# Single replacements in a minibinder against a Rhodobacterales CoA-binding protein

The target was a CoA-binding domain-containing protein from Rhodobacterales, possibly just one domain of it.

Target sequence: MTDHIDALLRDIFNRTRCVAVVGFSLNPARPSHYVARYLQDLGKRIVPINPGHAGKSALGEVILPDLAAIPPEAGVDMIDLFRRSEHVPPIVDQALTHLPDLRTIWMQLGVEHQGAAQSARAAGVDVVMNRCPKIEYPRLFGAIS

Starting sequence of the 63-residue minibinder: NNPNLTPEERRYRRRAIRARIRRLIAMFLPLLAKLRAGEISEREMARMIRIVEAIMRALGELR

The predicted pose of the binder on its target:
């Protein structure tokens, strides 16, 4: 079941339309900014989430304070978590509560929480841990072989 | 991108879809209670509609 991670990752990239980036940074040199831009360049809509920057604009979007603030019609189907592992469980709970289109929780490099992953999977949501979309996408789709 | 899943993969995906529907119903019920009480906002009504749409899409995936 979990032995086919690359098949899961390909499916996630092919199906994902709208990504909420939790821990978004206004600084373009930070991964929470340039990974979001990378996903946007792949054709995904980005909903940037950061309570400290709520109301400001980035990537053509208004930054929202939390997942509950996302209009349901935005159709967020993935969250990308740039938060420390101990902060993951309440964010996953909010995602499962507020995002009817949610299909994927993606925890960035250095971010993992087995209990939160188990809860999300029990709710029918796929979980990726300790990976980065900017690394995985070219590995899966950019190689010529 | 494999259109022919193994029987085990198909069973797993169907269980995940059913779990997703159960979560969506759990989101729907508190909003339905507000609607019946006359306390629902326009934003909450929009959320209810989106939840129904998500359920219908998930049911379509089971076919």
């Amino acid at each position: 079941m979990t032995d086919h991670i690359d098949a899961l990752l390909r499916d996630i990239f092919n199906r994902t339309r709208c990504v909420a980036v939790v821990g978004f940074s206004l600084n373009p040199a930070r991964p929470s900014h340039y990974v979001a831009r990378y996903l946007q360049d792949l054709g995904k809509r980005i909903v940037p989430i950061n309570p400290g920057h709520a109301g400001k604009s980035a990537l053509g979007e208004v930054i929202l304070p939390d997942l509950a603030a996302i209009p349901p019609e935005a159709g967020v189907d993935m969250i990308d978590l740039f938060r420390r592992s101990e902060h993951v469980p309440p964010i996953v709970d909010q995602a499962l509560t507020h995002l009817p289109d949610l299909r994927t929780i993606w925890m960035q490099l250095g971010v993992e929480h087995q209990g939160a992953a188990q809860s999300a999977r029990a709710a029918g949501v796929d979980v990726v841990m300790n990976r980065c979309p900017k690394i995985e996408y070219p590995r899966l789709f950019g190689a010529i072989s | 991108n494999n259109p022919n899943l193994t029987p085990e993969e198909r069973r797993y995906r169907r269980r995940a879809i059913r779990a997703r529907i159960r979560r969506l119903i759990a989101m729907f019920l508190p909003l339905l209670a507000k609607l019946r009480a006359g306390e629902i906002s326009e934003r909450e009504m929009a959320r209810m509609i989106r939840i129904v749409e998500a359920i219908m899409r998930a049911l379509g995936e089971l076919r």

The site spanned three stretches of the target, mostly helix and loop: Ala68 to Gly75, Ala95 to Arg103, and Ala122 to Asp126. Two binder helices lay against it.

Nothing here was measured; every structure and outcome is a prediction. Each variant carried one replacement in the binder and was compared with the parent, the best design up to that point.

## Methionine in place of Glu61

Methionine in place of Glu61 was predicted to leave the binder holding the target far less tightly. The glutamate, on helix 2, had formed a salt bridge with target Arg103, which a neutral side chain cannot do. The variant could not be placed reliably on the target.

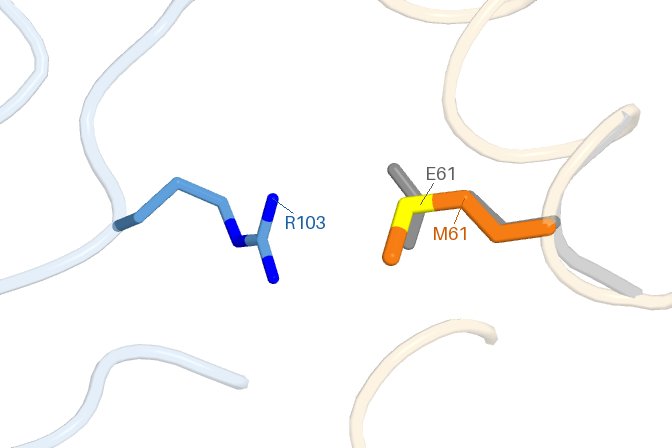
Methionine (orange) in place of binder Glu61 (gray), overlaid on the parent's pose, with target Arg103 (blue). These views use one predicted model apiece and draw its polar contacts as dashes; the description keeps to bonds found in a majority of the models.

## Glutamate in place of Tyr12

With glutamate in place of Tyr12, computed binding came out far weaker. The tyrosine, on helix 1, had only grazed target Asp126. A carboxylate there might repel the aspartate, but the modelled complex was too uncertain to confirm that.

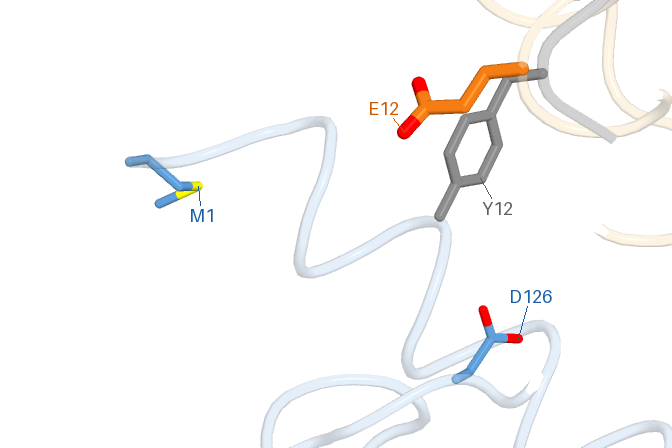
Glutamate in place of binder Tyr12, with target Met1 and Asp126.

## Lysine in place of Arg57

Lysine in place of Arg57 was judged detrimental in the prediction. The arginine had reached from helix 2 to form a salt bridge with target Asp101. Lysine kept the charge but gave no dependable binding geometry, so charge alone apparently did not suffice.

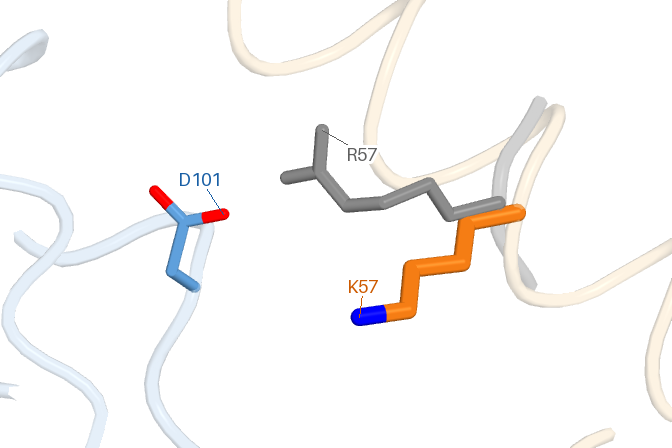
Lysine in place of binder Arg57, with target Asp101.

## Serine in place of Arg20

Given serine in place of Arg20, binding was expected to be far poorer. This helix 1 arginine had rested against target Arg103 despite their like charges. The variant found no convincing position, suggesting that the long side chain's packing outweighed any repulsion.

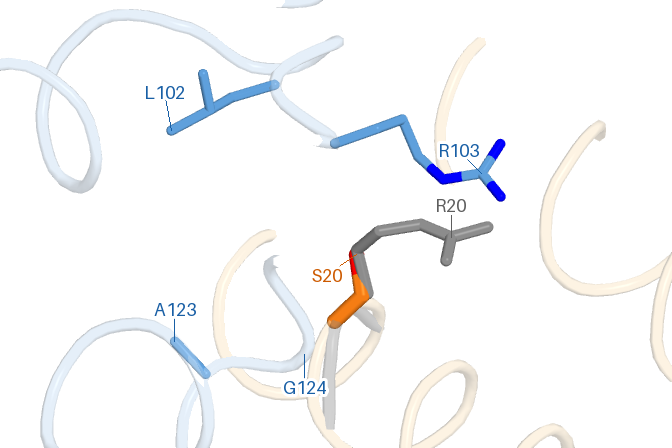
Serine in place of binder Arg20, overlaid on the parent's pose, with target Arg103, Ala123 and Gly124.

## Alanine in place of Arg23

Alanine in place of Arg23 was predicted to loosen binding. From helix 1, the arginine had lain against target Leu96 and hydrogen-bonded to the target backbone at Leu96 and Leu99. A methyl group cannot supply those bonds, and the variant's placement was uncertain.

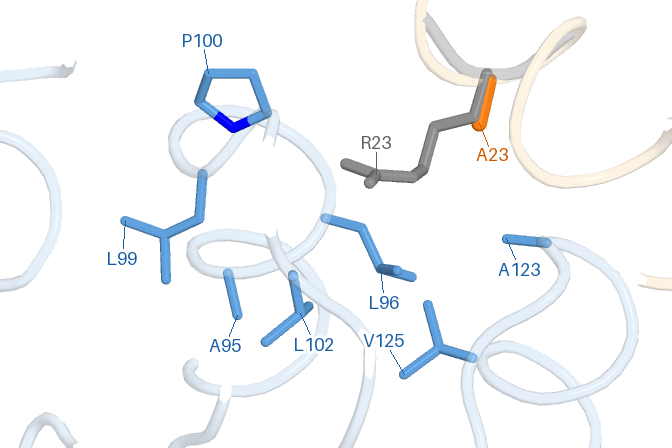
Alanine in place of binder Arg23, overlaid on the parent's pose, with target Leu96, Leu99 and Pro100.

## Arginine in place of Ala26

With arginine in place of Ala26, modelled binding came out stronger, and this variant succeeded the starting design as parent. Neither residue made a lasting target contact from this helix 1 position. Binder Glu9 gained packing and a hydrogen bond with target His4, so the benefit may have been indirect.

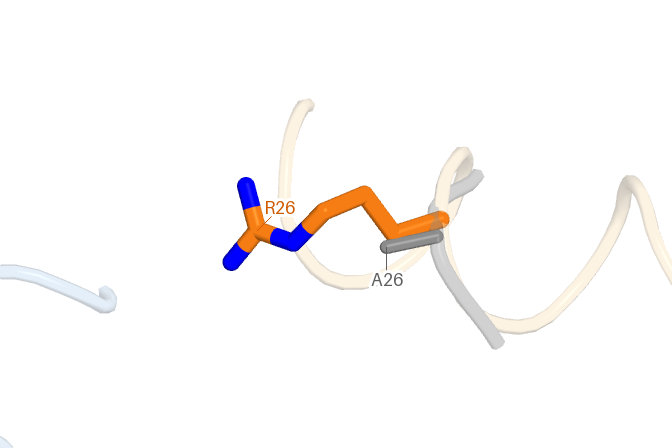
Arginine in place of binder Ala26, with no target residue near enough to draw.

## Threonine in place of Ala19

For threonine in place of Ala19, the computed verdict was strongly detrimental. The alanine, on helix 1, had sat against target Ala123; threonine touched target Gly124 as well. However, binder Glu9 and Arg23 lost their packing against target His4 and Leu96, respectively. The β-branched side chain may have nudged the helix out of position.

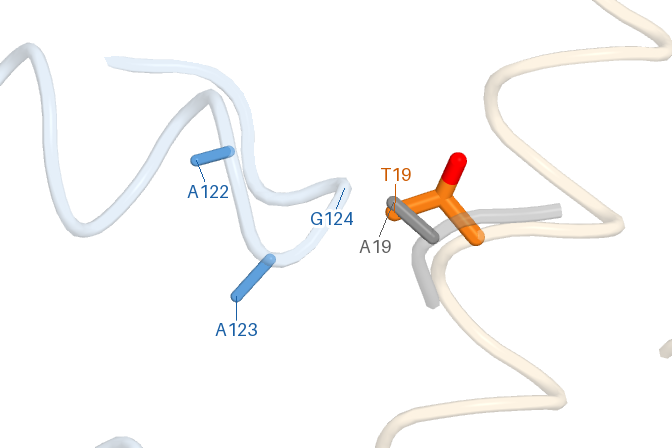
Threonine in place of binder Ala19, with target Ala122, Ala123 and Gly124.

## Histidine in place of Arg50

Given histidine in place of Arg50, binding was expected to be poorer. Although near target Arg17, this helix 2 arginine had packed against target Pro72, Pro100 and Asp101 and formed a salt bridge with the aspartate. Histidine kept the packing but offered only a hydrogen bond, while binder Arg47 lost its bond to the backbone of target His98. Both polar losses plausibly contributed.

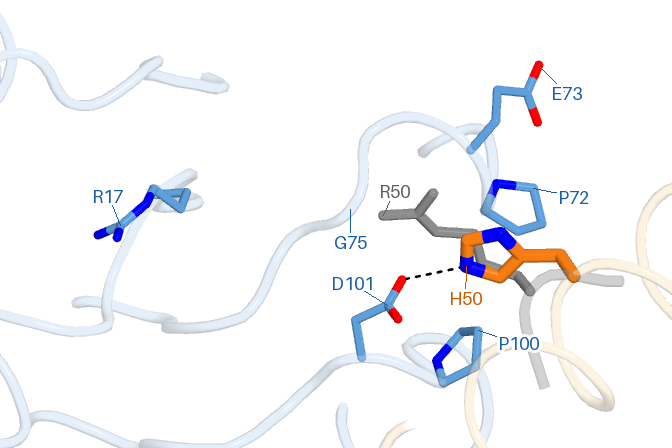
Histidine in place of binder Arg50, with target Arg17, Pro72, Pro100 and Asp101.

## Phenylalanine in place of Ile49

Phenylalanine in place of Ile49 was predicted to tighten binding and was carried forward. Neither side chain consistently reached the target from helix 2, so the contacts did not explain the gain.

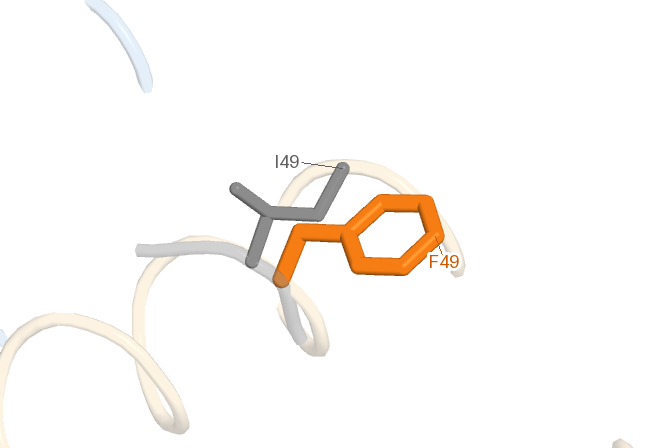
Phenylalanine in place of binder Ile49, with no target residue near enough to draw.

## Tyrosine in place of Arg57

With tyrosine in place of Arg57, computed binding came out about equal, and the parent was kept. The salt bridge to target Asp101 gave way to a glancing contact with target Arg103. That bridge thus seemed dispensable here, leaving unclear why lysine had fared worse in the starting design.

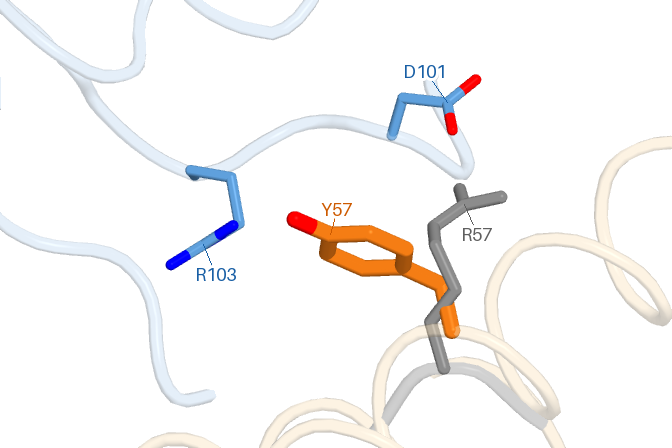
Tyrosine in place of binder Arg57, with target Asp101 and Arg103.

## Arginine in place of Glu61

Arginine in place of Glu61 was judged highly detrimental in the prediction. It put a positive charge where glutamate had paired with target Arg103, and no trustworthy complex emerged. Together with the methionine result, this suggested a preference for an acid here.

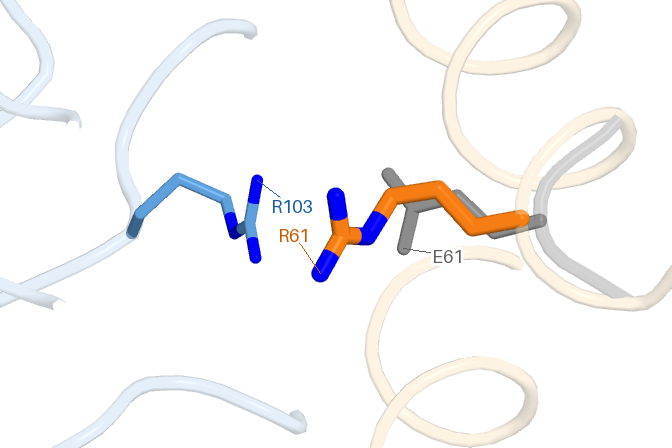
Arginine in place of binder Glu61, overlaid on the parent's pose, with target Arg103.

## Threonine in place of Ala19, alongside Phe49

Given threonine in place of Ala19, now in the parent carrying Phe49, binding was again expected to be far poorer. Contact once more spread from target Ala123 to Gly124, but nothing was lost elsewhere. The packing lost earlier was therefore unlikely to be the whole explanation.

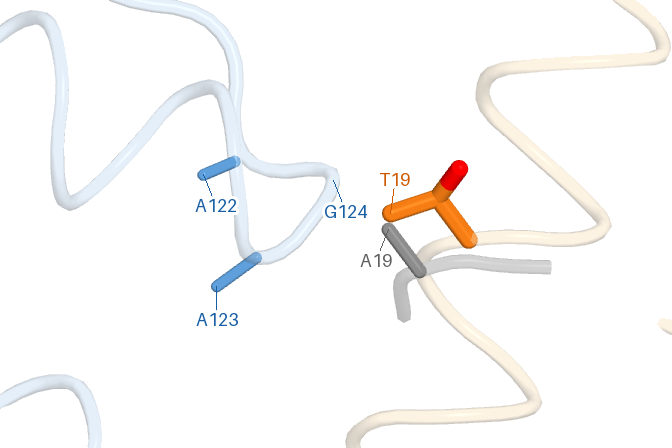
Threonine in place of binder Ala19, with target Ala122, Ala123 and Gly124.

## Arginine in place of Ala19

Arginine in place of Ala19 was predicted to leave binding about as tight, and was not adopted. Packing moved from target Ala123 to Ala122, and binder Arg13 gained a salt bridge with target Asp11. Since this larger, flexible residue was tolerated, threonine's difficulty may have been its branching close to the backbone.

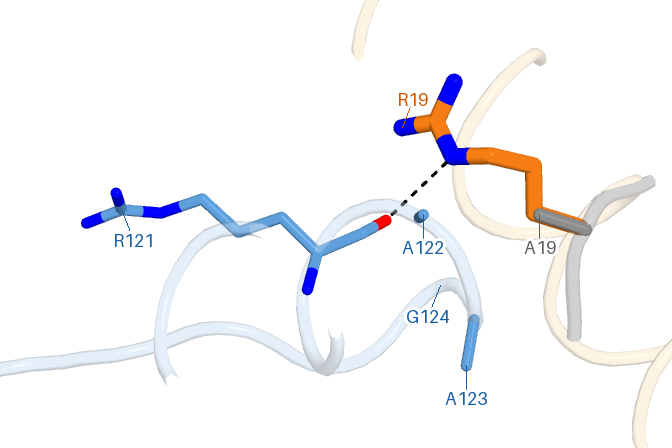
Arginine in place of binder Ala19, with target Arg121 through Gly124.

## Arginine in place of Pro30

With arginine in place of Pro30, modelled binding came out stronger, making this the new parent. Proline had made no persistent target contact, and arginine only brushed target Thr97. On helix 2, however, binder Arg43 gained packing against target Pro72, and binder Arg47 against target Pro100. Removing a proline from helix 1 may have let both helices settle better.

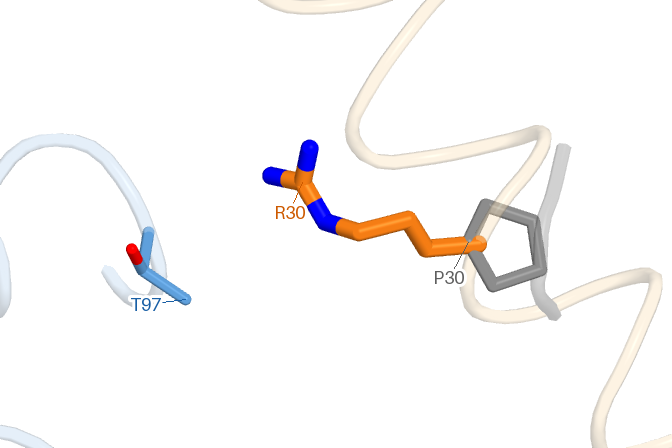
Arginine in place of binder Pro30, with target Thr97.

## Serine in place of Met27

Serine in place of Met27 was computed to be inconsequential, and methionine stayed. Packing from helix 1 against target His98 and Pro100 dwindled to light contact with target Leu96 and Thr97, and binder Arg23 lost its bond to the backbone of target Leu99. Gains elsewhere may have compensated: binder Tyr12 and Arg47 hydrogen-bonded to target Asp126 and His98, respectively, and binder Arg50 met target Glu73.

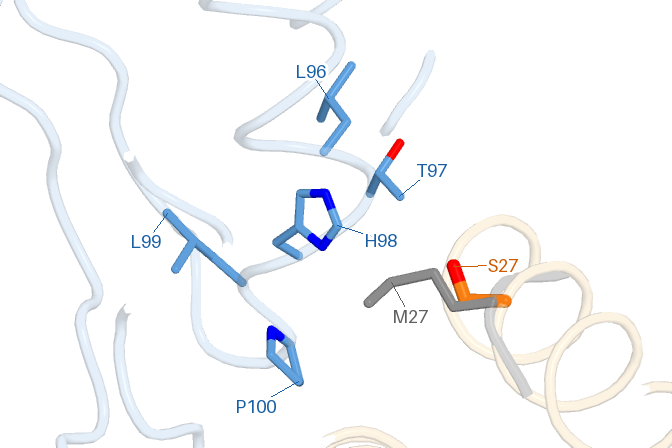
Serine in place of binder Met27, with target Leu96 through Pro100.

## Aspartate in place of Arg23

Given aspartate in place of Arg23, binding was expected to be far poorer. Arginine had bonded to the target backbone at Leu96 and Leu99 and lain against target Leu96 and Ala123. The variant had no well-defined placement. Like alanine, aspartate cannot donate hydrogen bonds from its side chain, and its charge would probably repel backbone carbonyls.

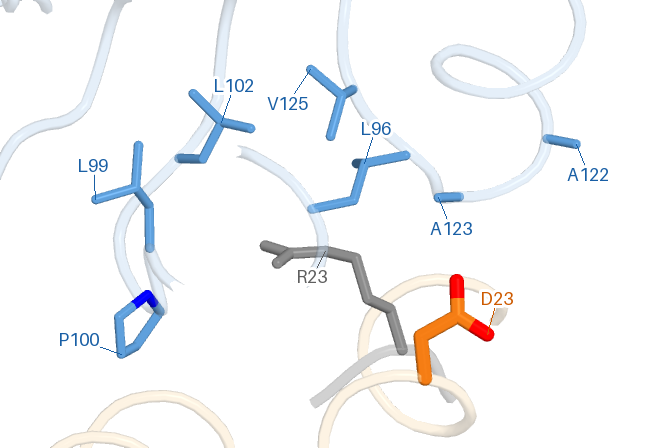
Aspartate in place of binder Arg23, overlaid on the parent's pose, with target Leu96, Leu99 and Ala123.

## Valine in place of Ala54

Valine in place of Ala54 was predicted to tighten binding and entered the parent. Alanine had scarcely reached target Pro100 from helix 2; valine packed against both it and target Asp101, plausibly filling a gap. Binder Arg20 gained contact with target Gly124, and binder Arg23 a hydrogen bond to the backbone of target Pro100. Meanwhile, binder Arg50 lost its packing against target Asp101, and binder Glu61 its salt bridge with target Arg103, so that bridge was apparently not always required.

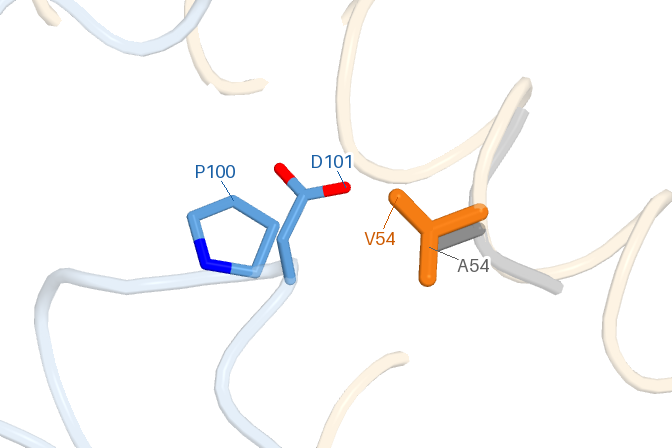
Valine in place of binder Ala54, with target Pro100 and Asp101.

## Aspartate in place of Arg20

With aspartate in place of Arg20, computed binding came out far weaker. Arginine had packed against target Arg103 and Gly124, with a main-chain hydrogen bond to target Ala123. Despite offering a complementary charge, the aspartate variant could not be positioned with confidence. As with serine, lost reach and packing seemed the likeliest cause.

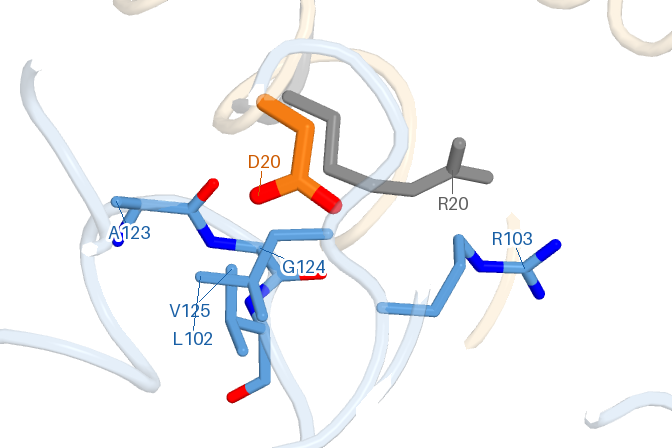
Aspartate in place of binder Arg20, overlaid on the parent's pose, with target Arg103, Ala123 and Gly124.

## Glutamine in place of Arg43

For glutamine in place of Arg43, the predicted verdict was neutral, and the parent stood. Glutamine kept this helix 2 position against target Pro72 but gave up arginine's packing and backbone hydrogen bond at target Ala69. Binder Ala46 also lost contact with that proline, suggesting some latitude in this part of the site.

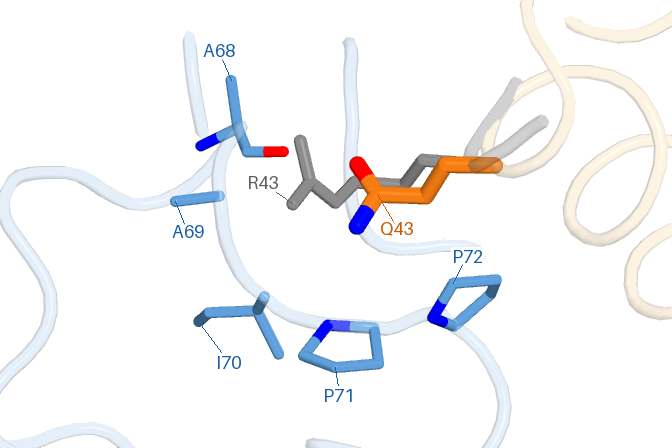
Glutamine in place of binder Arg43, with target Ala68 through Pro72.

## The final design and what the target wants

The best design combined Arg26, Arg30, Phe49 and Val54. It was predicted to bind far better than the start, with a confidently modelled interface.

Final sequence: NNPNLTPEERRYRRRAIRARIRRLIRMFLRLLAKLRAGEISEREMARMFRIVEVIMRALGELR

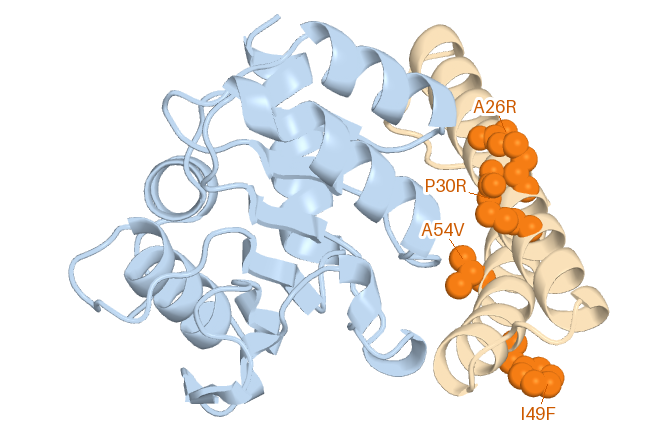
The final complex, with the target pale blue, the binder pale orange and side chains differing from the start as orange spheres.

The predictions favored nonpolar packing around target Pro100, supplied by binder Leu24, Met27, Ile51 and Val54, with valine preferred over alanine at 54. Around that patch they favored long binder arginines: Arg20 against target Arg103, Arg23 bonding to the target backbone, and Arg50 pairing with target Asp101. Binder Arg47 also bonded to the backbone but, like Leu24 and Ile51, was never varied.

Elsewhere on the binder, they favored keeping Tyr12 and Glu61, although the latter's salt bridge was absent at the end. Arg26, Arg30 and Phe49 helped with little or no direct contact. Arginine at 19, serine at 27, glutamine at 43 and tyrosine at 57 were each tolerated. The predictions argued against short side chains at binder positions 20 and 23, glutamate at 12, threonine at 19, histidine at 50, lysine at 57, and methionine or arginine at 61.